Student: The target is an SRPBCC domain-containing protein from Saccharopolyspora, and the binder is a 63-residue minibinder.
Target: MTVLDVVTDAEELTVTVTAEFAAPVQRVWQVWADRRELARWWGPPDGSTTFEQHDFRPGGQARYRTTRPDGSESRGWWQISAIDEPHRLEFEDGVTVENGVRATCFGVTHVRITLEPAEGRTRMVLLSSFSSVDQLDQMVSAGVAEGLRRKVERIEAVLPA
Starting binder: SDEERAAVVRAYREAKRRHPSDPVFEFLGDDSTEDEIIAALFALFENDDLERLAEFLREEARR

This is the structural model for those sequences.
Amino acid sequence: MTVLDVVTDAEELTVTVTAEFAAPVQRVWQVWADRRELARWWGPPDGSTTFEQHDFRPGGQARYRTTRPDGSESRGWWQISAIDEPHRLEFEDGVTVENGVRATCFGVTHVRITLEPAEGRTRMVLLSSFSSVDQLDQMVSAGVAEGLRRKVERIEAVLPA
Amino acid sequence: SDEERAAVVRAYREAKRRHPSDPVFEFLGDDSTEDEIIAALFALFENDDLERLAEFLREEARR
């Protein structure tokens, strides 16, 4: 079982996914740091995701696009705030709607991932922080915790390179 | 399914009508297509479970 725990914390306004992978820390780091690897799991499983920009450094930006089987398209962005390779990545993740206007008043989440070795495996903690109780309640009610769990589980399929 | 997608879209439009200034609904225009609505909801909530999304949207409409 890859995902060990998913915890919603209403006081800290967070949803935290803890996972463990049968791979060394550097390999797990690569699935975040390499845009082609990242694209294989970041988007929905039935969509095609491309990172058009992935400036993987503190202050760098990412831009991604997903096309689903019905032809619909969505776009998102990262604003990277911290990198401590191979252990920690922090970024803000937001959504761009179809008319090119960023949805900066909603959907912006701060994400911190940490990676540590664990007896020949890697433990990953993915912490998502929300800006208000209302945002957290809406995201959890809409199923974000389960969605994040499934997203992290897809990393396992990427690791055998 | 087409039926599940239609249910999500109906629930979204009702919730937006009832709460037009809610940030969840403010970012899409009133003339957004069904496909645009579905794509935005998946992108925002990390969830492709249409029944869960429709249930959420119906609850939001009631607030």
């Amino acid at each position: 079982m890859t995902v060990l725990d998913v915890v919603t914390d209403a006081e800290e306004l967070t949803v935290t996914v803890t996972a463990e992978f049968a791979a060394p820390v550097q390999r797990v780091w690569q699935v975040w740091a390499d845009r082609r690897e990242l694209a294989r799991w970041w988007g929905p499983p039935d969509g095609s995701t491309t990172f058009e920009q992935h400036d993987f450094r503190p202050g760098g930006q990412a831009r991604y696009r997903t096309t689903r089987p019905d032809g619909s398209e969505s776009r998102g962005w990262w604003q990277i705030s911290a990198i401590d390779e191979p252990h920690r990545l922090e970024f803000e993740d937001g959504v761009t709607v179809e008319n090119g206007v960023r949805a900066t008043c909603f959907g912006v989440t701060h994400v911190r991932i940490t990676l540590e070795p664990a007896e020949g495996r890697t433990r990953m903690v993915l912490l998502s922080s929300f800006s208000s109780v209302d945002q957290l309640d809406q995201m959890v009610s809409a199923g974000v915790a389960e969605g994040l769990r499934r997203k992290v589980e897809r990393i396992e399929a990427v690791l055998p390179a | 399914s087409d039926e599940e997608r239609a249910a999500v879209v109906r629930a979204y439009r009702e919730a937006k009508r009832r709460h037009p200034s809610d940030p969840v609904f403010e970012f899409l225009g009133d003339d957004s297509t069904e496909d645009e609505i579905i794509a935005a909801l998946f992108a925002l909530f990390e969830n492709d479970d249409l029944e869960r999304l429709a249930e959420f949207l119906r609850e939001e409409a009631r607030r």
Nothing here was tested at the bench; the structures and every effect on binding are a model's predictions. The first variant joins two mutations, F27M/A39G. Binder Phe27, in helix 2, packs against target Val97 and Ala103, while binder Ala39, in helix 3, lightly touches target Arg68, Ser72, Glu73 and Ser74. How does the pair fare?

Tutor: It is predicted to boost binding, so it becomes the working design. Met27 still packs on target Val97 but no longer on Ala103, and Gly39 keeps only light contact with Ser72, Glu73 and Ser74. Elsewhere, binder Arg5 now packs on target Asp70 and binder Asp35 on Ser72. Methionine is a flexible, greasy side chain that can still suit a nonpolar surface, but the mutations came together, so neither can be given the credit.

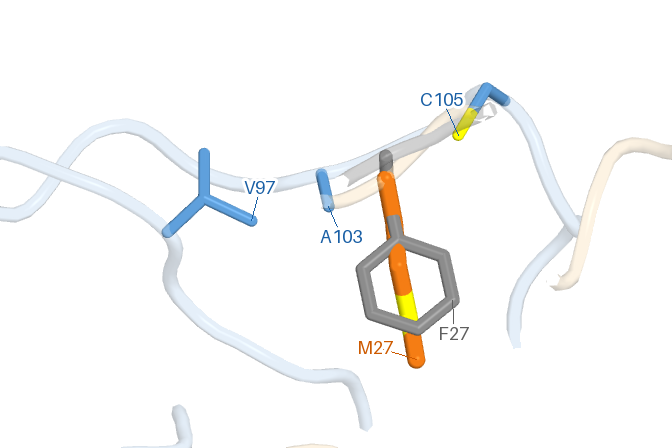
Close-up of F27M, with the old side chain in gray, the new one in orange and target residues Val97, Ala103 and Cys105 in blue. Here and below, any dashes link polar atoms that lie close in one sampled model; the discussion ignores those that don't recur across predictions.

Student: Next is L44S. Leu44 is in the binder's helix 3 and packs against target Phe106. What does serine do there?

Tutor: It brings a large predicted loss, and the working design stays as it was. The model gives no pose for Ser44 that can be trusted, so there are no new contacts to read. The likely reason is polarity and size: serine is small and polar, a poor substitute for leucine beside an aromatic ring.

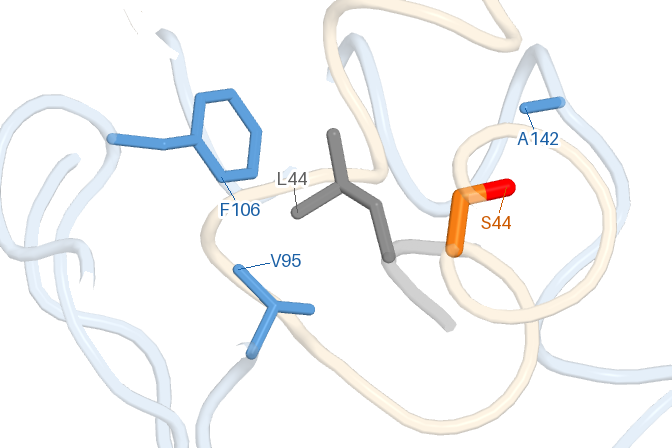
Close-up of L44S, laid onto the earlier design's pose, with target residues Val95, Phe106 and Ala142.

Student: Then F42A, also in helix 3. In the working design, binder Phe42 packs on target Pro44. What happens when the ring is cut back to a methyl group?

Tutor: The variant ranks higher than the working design and replaces it. Ala42 makes only slight contact with target Arg68, and the packing on Pro44 is gone. The contacts don't show where the gain comes from. One inference is that a large greasy ring was worth little at this spot, close to a charged arginine.

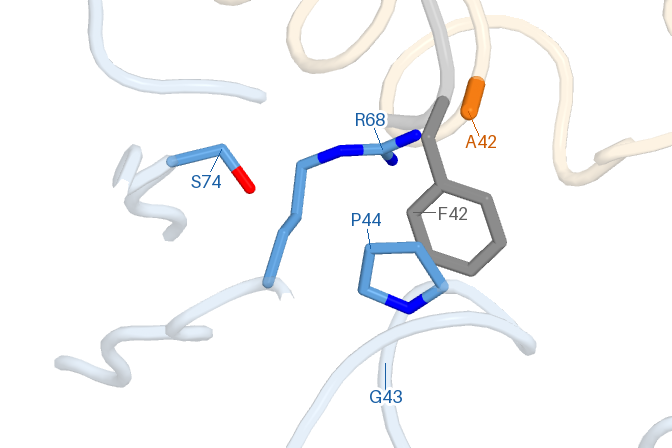
Close-up of F42A, with target residues Gly43, Pro44, Arg68 and Ser74.

Student: F56A makes the same swap in helix 4. Binder Phe56 packs on target Gln138, Ser141 and Ala142. Does it go the same way?

Tutor: No, this one is far inferior by the score and is not carried forward. Ala56 still packs on target Ala142 but loses Gln138 and Ser141, and binder Met27 also lets go of Val97. Phenylalanine probably matters here for its size, since it covers three target residues at once and alanine is too small to do so.

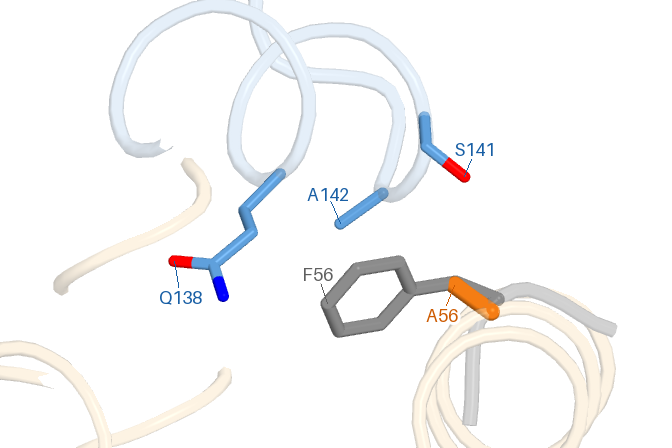
Close-up of F56A, with target residues Gln138, Ser141 and Ala142.

Student: R52F is in the same helix. The side chain of binder Arg52 hydrogen-bonds to the backbone of target Ser141 and forms a salt bridge with target Glu146. What if an aromatic ring takes its place?

Tutor: The prediction hardly moves, and the working design is kept. Phe52 packs on target Ala142 and Gly143 instead, and binder Glu46 gains packing on Lys151. It seems that nonpolar contact can roughly make up for the lost charge and hydrogen bond, so this position looks tolerant of quite different chemistry.

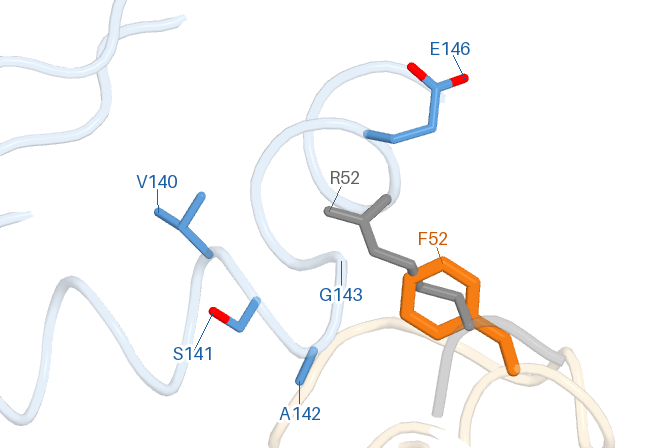
Close-up of R52F, with target residues Val140, Ser141, Ala142, Gly143 and Glu146.

Student: A40L goes back to helix 3. Binder Ala40 has no steady contact with the target. Does a longer side chain change that?

Tutor: It does, with a predicted gain, and Leu40 joins the working design. The new side chain packs on target Val95, which alanine did not reach. The simplest reading is that leucine adds greasy surface against a greasy valine.

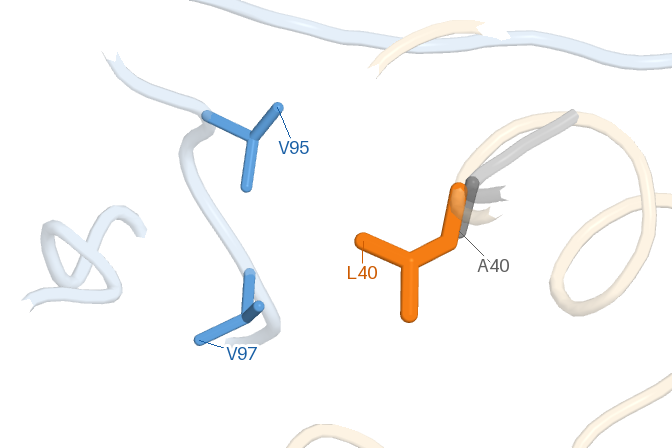
Close-up of A40L, with target residues Val95 and Val97.

Student: A43Y adds bulk as well. Binder Ala43, in helix 3, only grazes target Arg68, Ser74 and Val95. Is tyrosine an improvement?

Tutor: It ranks lower, so Ala43 stays. Tyr43 does make new contacts, packing on target Pro44, Tyr64, Ser74 and Val95, and the backbone of binder Gly39 hydrogen-bonds to Ser74. But binder Arg5 loses its hydrogen bond to the backbone of target Asp70, and binder Asn47 and Arg52 stop packing on Gly143. Perhaps the large side chain wins local contact at the expense of contacts elsewhere.

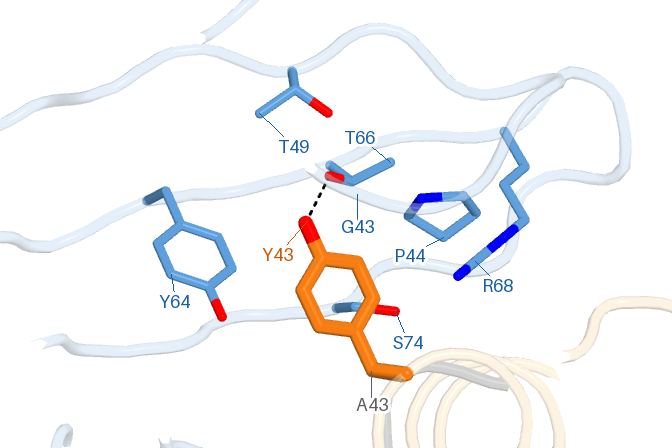
Close-up of A43Y, with target residues Gly43, Pro44, Thr49, Tyr64, Thr66, Arg68 and Ser74.

Student: Position 27 returns with M27A. Met27 now packs on target Ala103 and Phe106. How much does that side chain matter?

Tutor: Enough that trimming it is predicted to diminish binding, and methionine is kept. Ala27 has only a faint contact with target Val97. Binder Asp48 gains a salt bridge with target Arg150, but also comes near the like charge of target Asp46. Alanine is likely too short to fill the space beside Ala103 and Phe106. This compares methionine with alanine only; it doesn't tell us how methionine compares with the original phenylalanine.

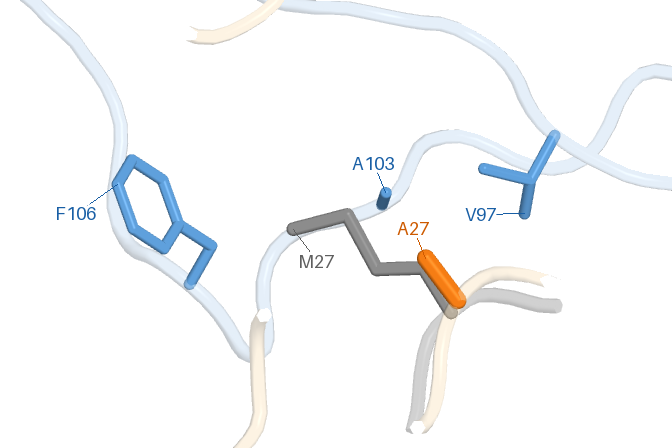
Close-up of M27A, with target residues Val97, Ala103 and Phe106.

Student: R5L/D35S changes two charged residues. Binder Arg5, in helix 1, packs on target Asp70, forms a salt bridge with it and hydrogen-bonds to its backbone. Binder Asp35, in helix 3, packs on target Gly71 and Ser72. What does the pair do?

Tutor: The predicted loss is large, and both original residues stay. Neither Leu5 nor Ser35 gets a pose worth reading. Leucine has no charge to pair with target Asp70, which may be part of the cause, but the two changes were made together and can't be separated.

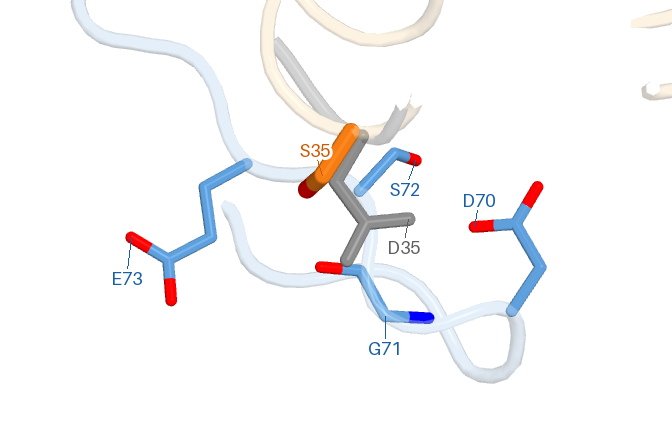
Close-up of D35S, laid onto the earlier design's pose, with target residues Asp70, Gly71, Ser72 and Glu73.

Student: D22N/A42F is another pair. Binder Asp22, in a loop, hydrogen-bonds to target Gln138, and binder Ala42 lightly touches target Arg68. Does restoring the phenylalanine at 42 help in this setting?

Tutor: The pair is predicted to be far worse, and the working design is unchanged. Asn22 has no steady contact with the target. Phe42 packs on target Gly43 and Pro44, while binder Arg5 loses all its contacts with Asp70 and binder Asp35 ends up close to that like charge. Losing the charge pairing at Asp70 probably hurts, though which mutation causes it is unclear. The result at least agrees with F42A, where alanine outranked phenylalanine.

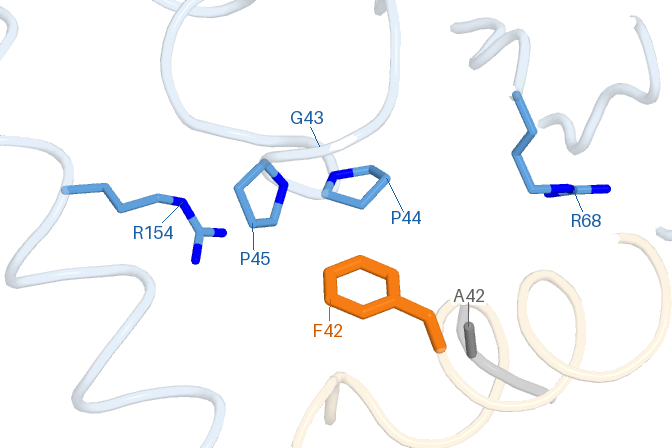
Close-up of A42F, with target residues Gly43, Pro44, Pro45, Arg68 and Arg154.

Student: Now F45Y/E59D. Binder Phe45, at the end of helix 3, packs on target Phe106, Gln138, Met139 and Ala142. Binder Glu59, in helix 4, hydrogen-bonds to target Ser141. Both replacements look conservative; how do they score?

Tutor: The variant is inferior by the score, and neither mutation is kept. Tyr45 holds all the packing of Phe45 and adds a hydrogen bond to target Gln138. Asp59, however, has no steady contact, binder Glu60 loses its hydrogen bond to Gln138, and binder Leu40 no longer packs on Val95. Aspartate is shorter than glutamate, which may explain the lost contact with Ser141, but the overall drop can't be pinned on either change.

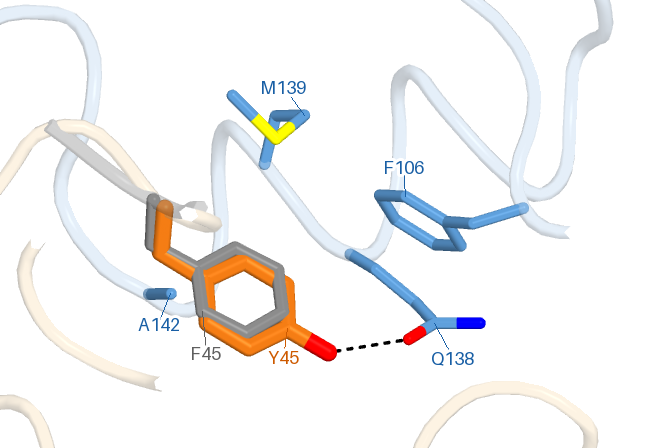
Close-up of F45Y, with target residues Phe106, Gln138, Met139 and Ala142.

Student: I38V is smaller still. Binder Ile38, in helix 3, packs on target Ser72. Does losing one carbon register?

Tutor: Barely, if at all: the variant scores level with the working design, which stays in place. Val38 packs on Ser72 just as isoleucine did, though binder Arg5 loses its hydrogen bond to the backbone of Asp70. The two side chains are so alike that a near tie is reasonable.

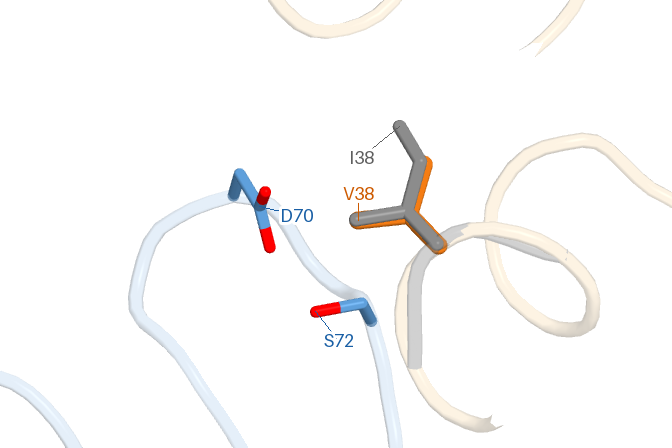
Close-up of I38V, with target residues Asp70 and Ser72.

Student: D48W puts a large ring in a loop. Binder Asp48 makes only light contact with target Pro44, Pro45 and Arg150. Is there room to gain?

Tutor: Not according to the model, which predicts a steep drop, so Asp48 remains. Trp48 has no reliable pose, and the contacts therefore can't say why. Tryptophan is much larger than aspartate and lacks its negative charge, which could otherwise sit well near target Arg150; either difference may matter.

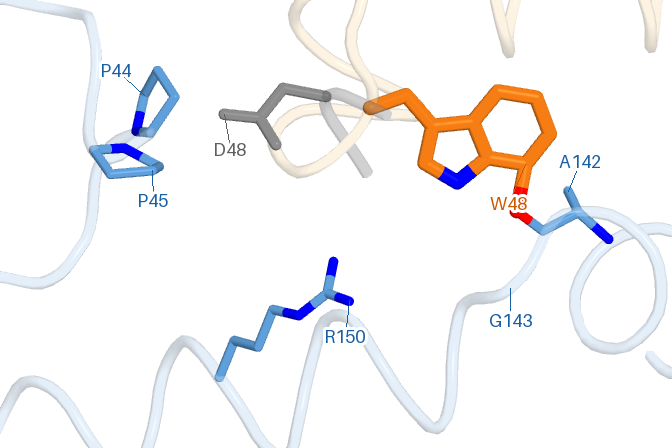
Close-up of D48W, with target residues Pro44, Pro45, Ala142, Gly143 and Arg150.

Student: E59P tests position 59 by itself. Glu59 hydrogen-bonds to target Ser141 from within helix 4. What does proline do?

Tutor: It ranks far lower, and glutamate is kept. No dependable pose comes out for Pro59. Proline tends to disrupt a helix and can't supply glutamate's hydrogen bond, so the damage may be to the binder's fold as much as to the contact.

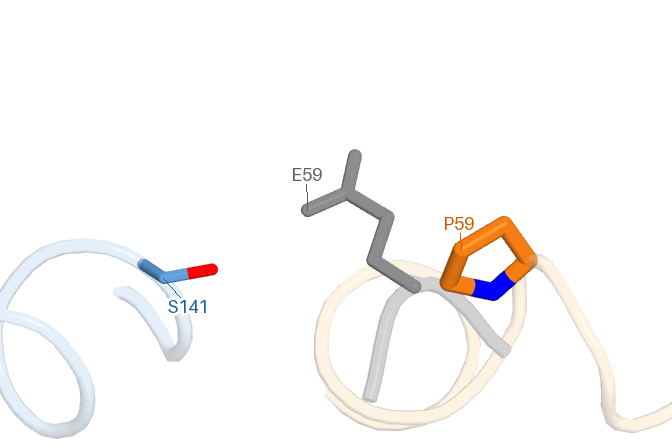
Close-up of E59P, laid onto the earlier design's pose, with target residue Ser141.

Student: P23I takes a proline away instead. Binder Pro23, in helix 2, packs on target Cys105 and Phe106. Does isoleucine serve as well?

Tutor: It is predicted to diminish binding severely, so Pro23 stays. Ile23 keeps Phe106 but loses Cys105. Other contacts go too: Arg5 to the backbone of Asp70, Met27 to Ala103 and Leu40 to Val95. Binder Glu46 gains packing on Gly147, and Asp48 comes near the like charge of Asp46. Greasiness alone doesn't seem to replace proline's compact, rigid shape.

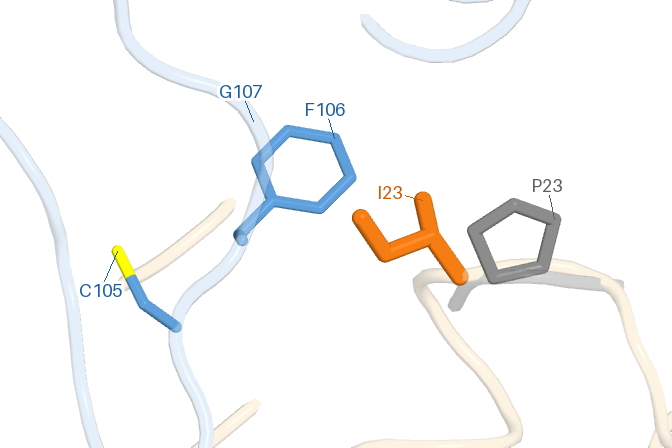
Close-up of P23I, with target residues Cys105, Phe106 and Gly107.

Student: And P23F, with an aromatic ring at that position in place of the same proline and its contacts with target Cys105 and Phe106?

Tutor: That is another large predicted loss, and it is set aside. Phe23 packs on target Gln135 and Gln138, away from both of proline's partners. Binder Val24 loses Phe106, Met27 loses Ala103, and Arg5 loses the backbone of Asp70, while Glu46 and Asp48 change as they did with isoleucine. The ring is probably too big to sit where proline did.

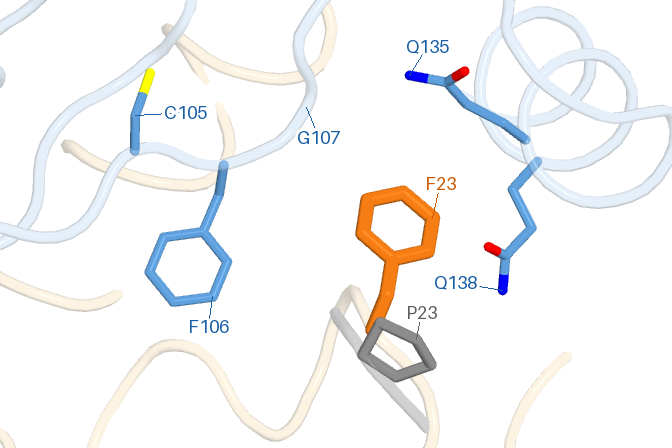
Close-up of P23F, with target residues Cys105, Phe106, Gly107, Gln135 and Gln138.

Student: F45L/E60Q returns to Phe45 and its packing on target Phe106, Gln138, Met139 and Ala142. Binder Glu60, in helix 4, hydrogen-bonds to target Gln138 and packs on it. What follows?

Tutor: The variant falls far below the working design, which stands. Neither Leu45 nor Gln60 is placed with any confidence. Leucine lacks the flat aromatic ring and glutamine lacks the charge, so either could contribute, and the pair leaves their shares unknown.

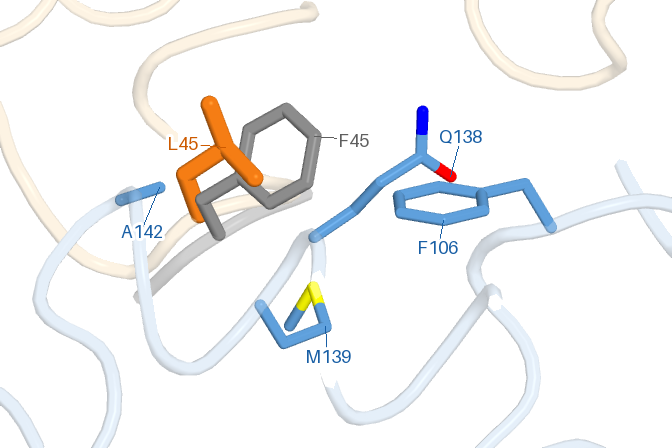
Close-up of F45L, with target residues Phe106, Gln138, Met139 and Ala142.

Student: R52Q/F56Q changes two helix 4 residues. Binder Arg52 packs on target Gly143, bonds to the backbone of Val140 and Ser141, and pairs with Glu146. Phe56 packs on Gln138, Ser141 and Ala142. Can two glutamines stand in?

Tutor: The model predicts a heavy loss, and both residues stay. Neither glutamine has a trustworthy pose. Losing Phe56 could account for much of this, since F56A alone was also far worse and R52F alone changed little, but the pair doesn't prove it.

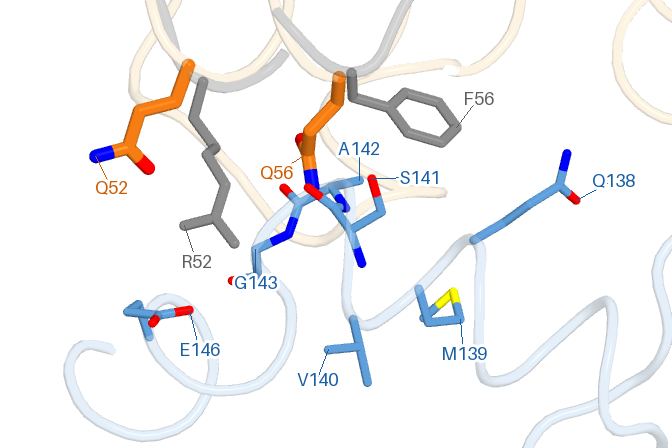
Close-up of R52Q and F56Q, laid onto the earlier design's pose, with target residues Gln138, Met139, Val140, Ser141, Ala142, Gly143 and Glu146.

Student: That completes the series. Which design comes out on top?

Tutor: The one carrying F27M, A39G, F42A and A40L. It is predicted to be far superior to the start, with a confidently modelled interface.
Final binder: SDEERAAVVRAYREAKRRHPSDPVFEMLGDDSTEDEIIGLLAALFENDDLERLAEFLREEARR

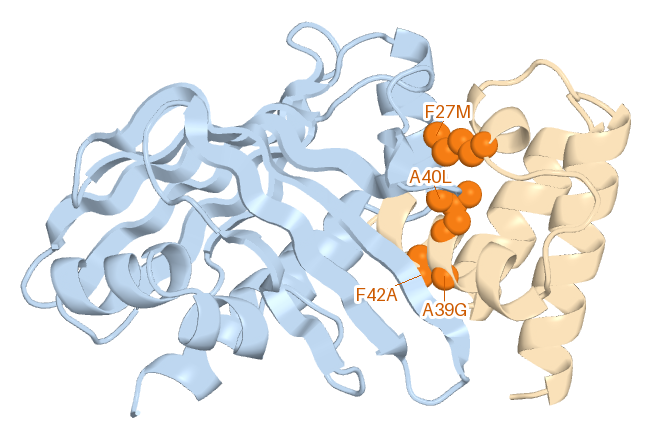
The whole final complex, with the target in pale blue, the binder in pale orange and the side chains that differ from the start as orange spheres.

Student: So what does this target want from a binder?

Tutor: Above all, the predictions favor greasy side chains against its nonpolar patch, formed by target Val95, Val97, Ala103, Phe106, Met139 and Ala142. Leucine suits positions 40 and 44, methionine beats alanine at 27, and a full phenylalanine is favored at 56. Phenylalanine also looks best at 45, though both changes there came with a partner. Position 23 favors proline over larger greasy residues.

Around that patch, charge and hydrogen bonding seem to matter. Arg5 faces target Asp70, and keeping it with Asp35 is the safer choice, though they were only changed together. Glu59 is favored beside target Ser141: proline is predicted to be very costly there, while the case against aspartate is less certain. Position 52 accepts arginine or phenylalanine, and position 38 accepts isoleucine or valine.

What to avoid is a small polar residue at 44, tyrosine at 43, tryptophan at 48 and, more tentatively, phenylalanine at 42. Extra bulk pays when it meets a greasy partner without costing contacts elsewhere, as Leu40 appears to do; Tyr43 shows that more local contact is not always a predicted gain.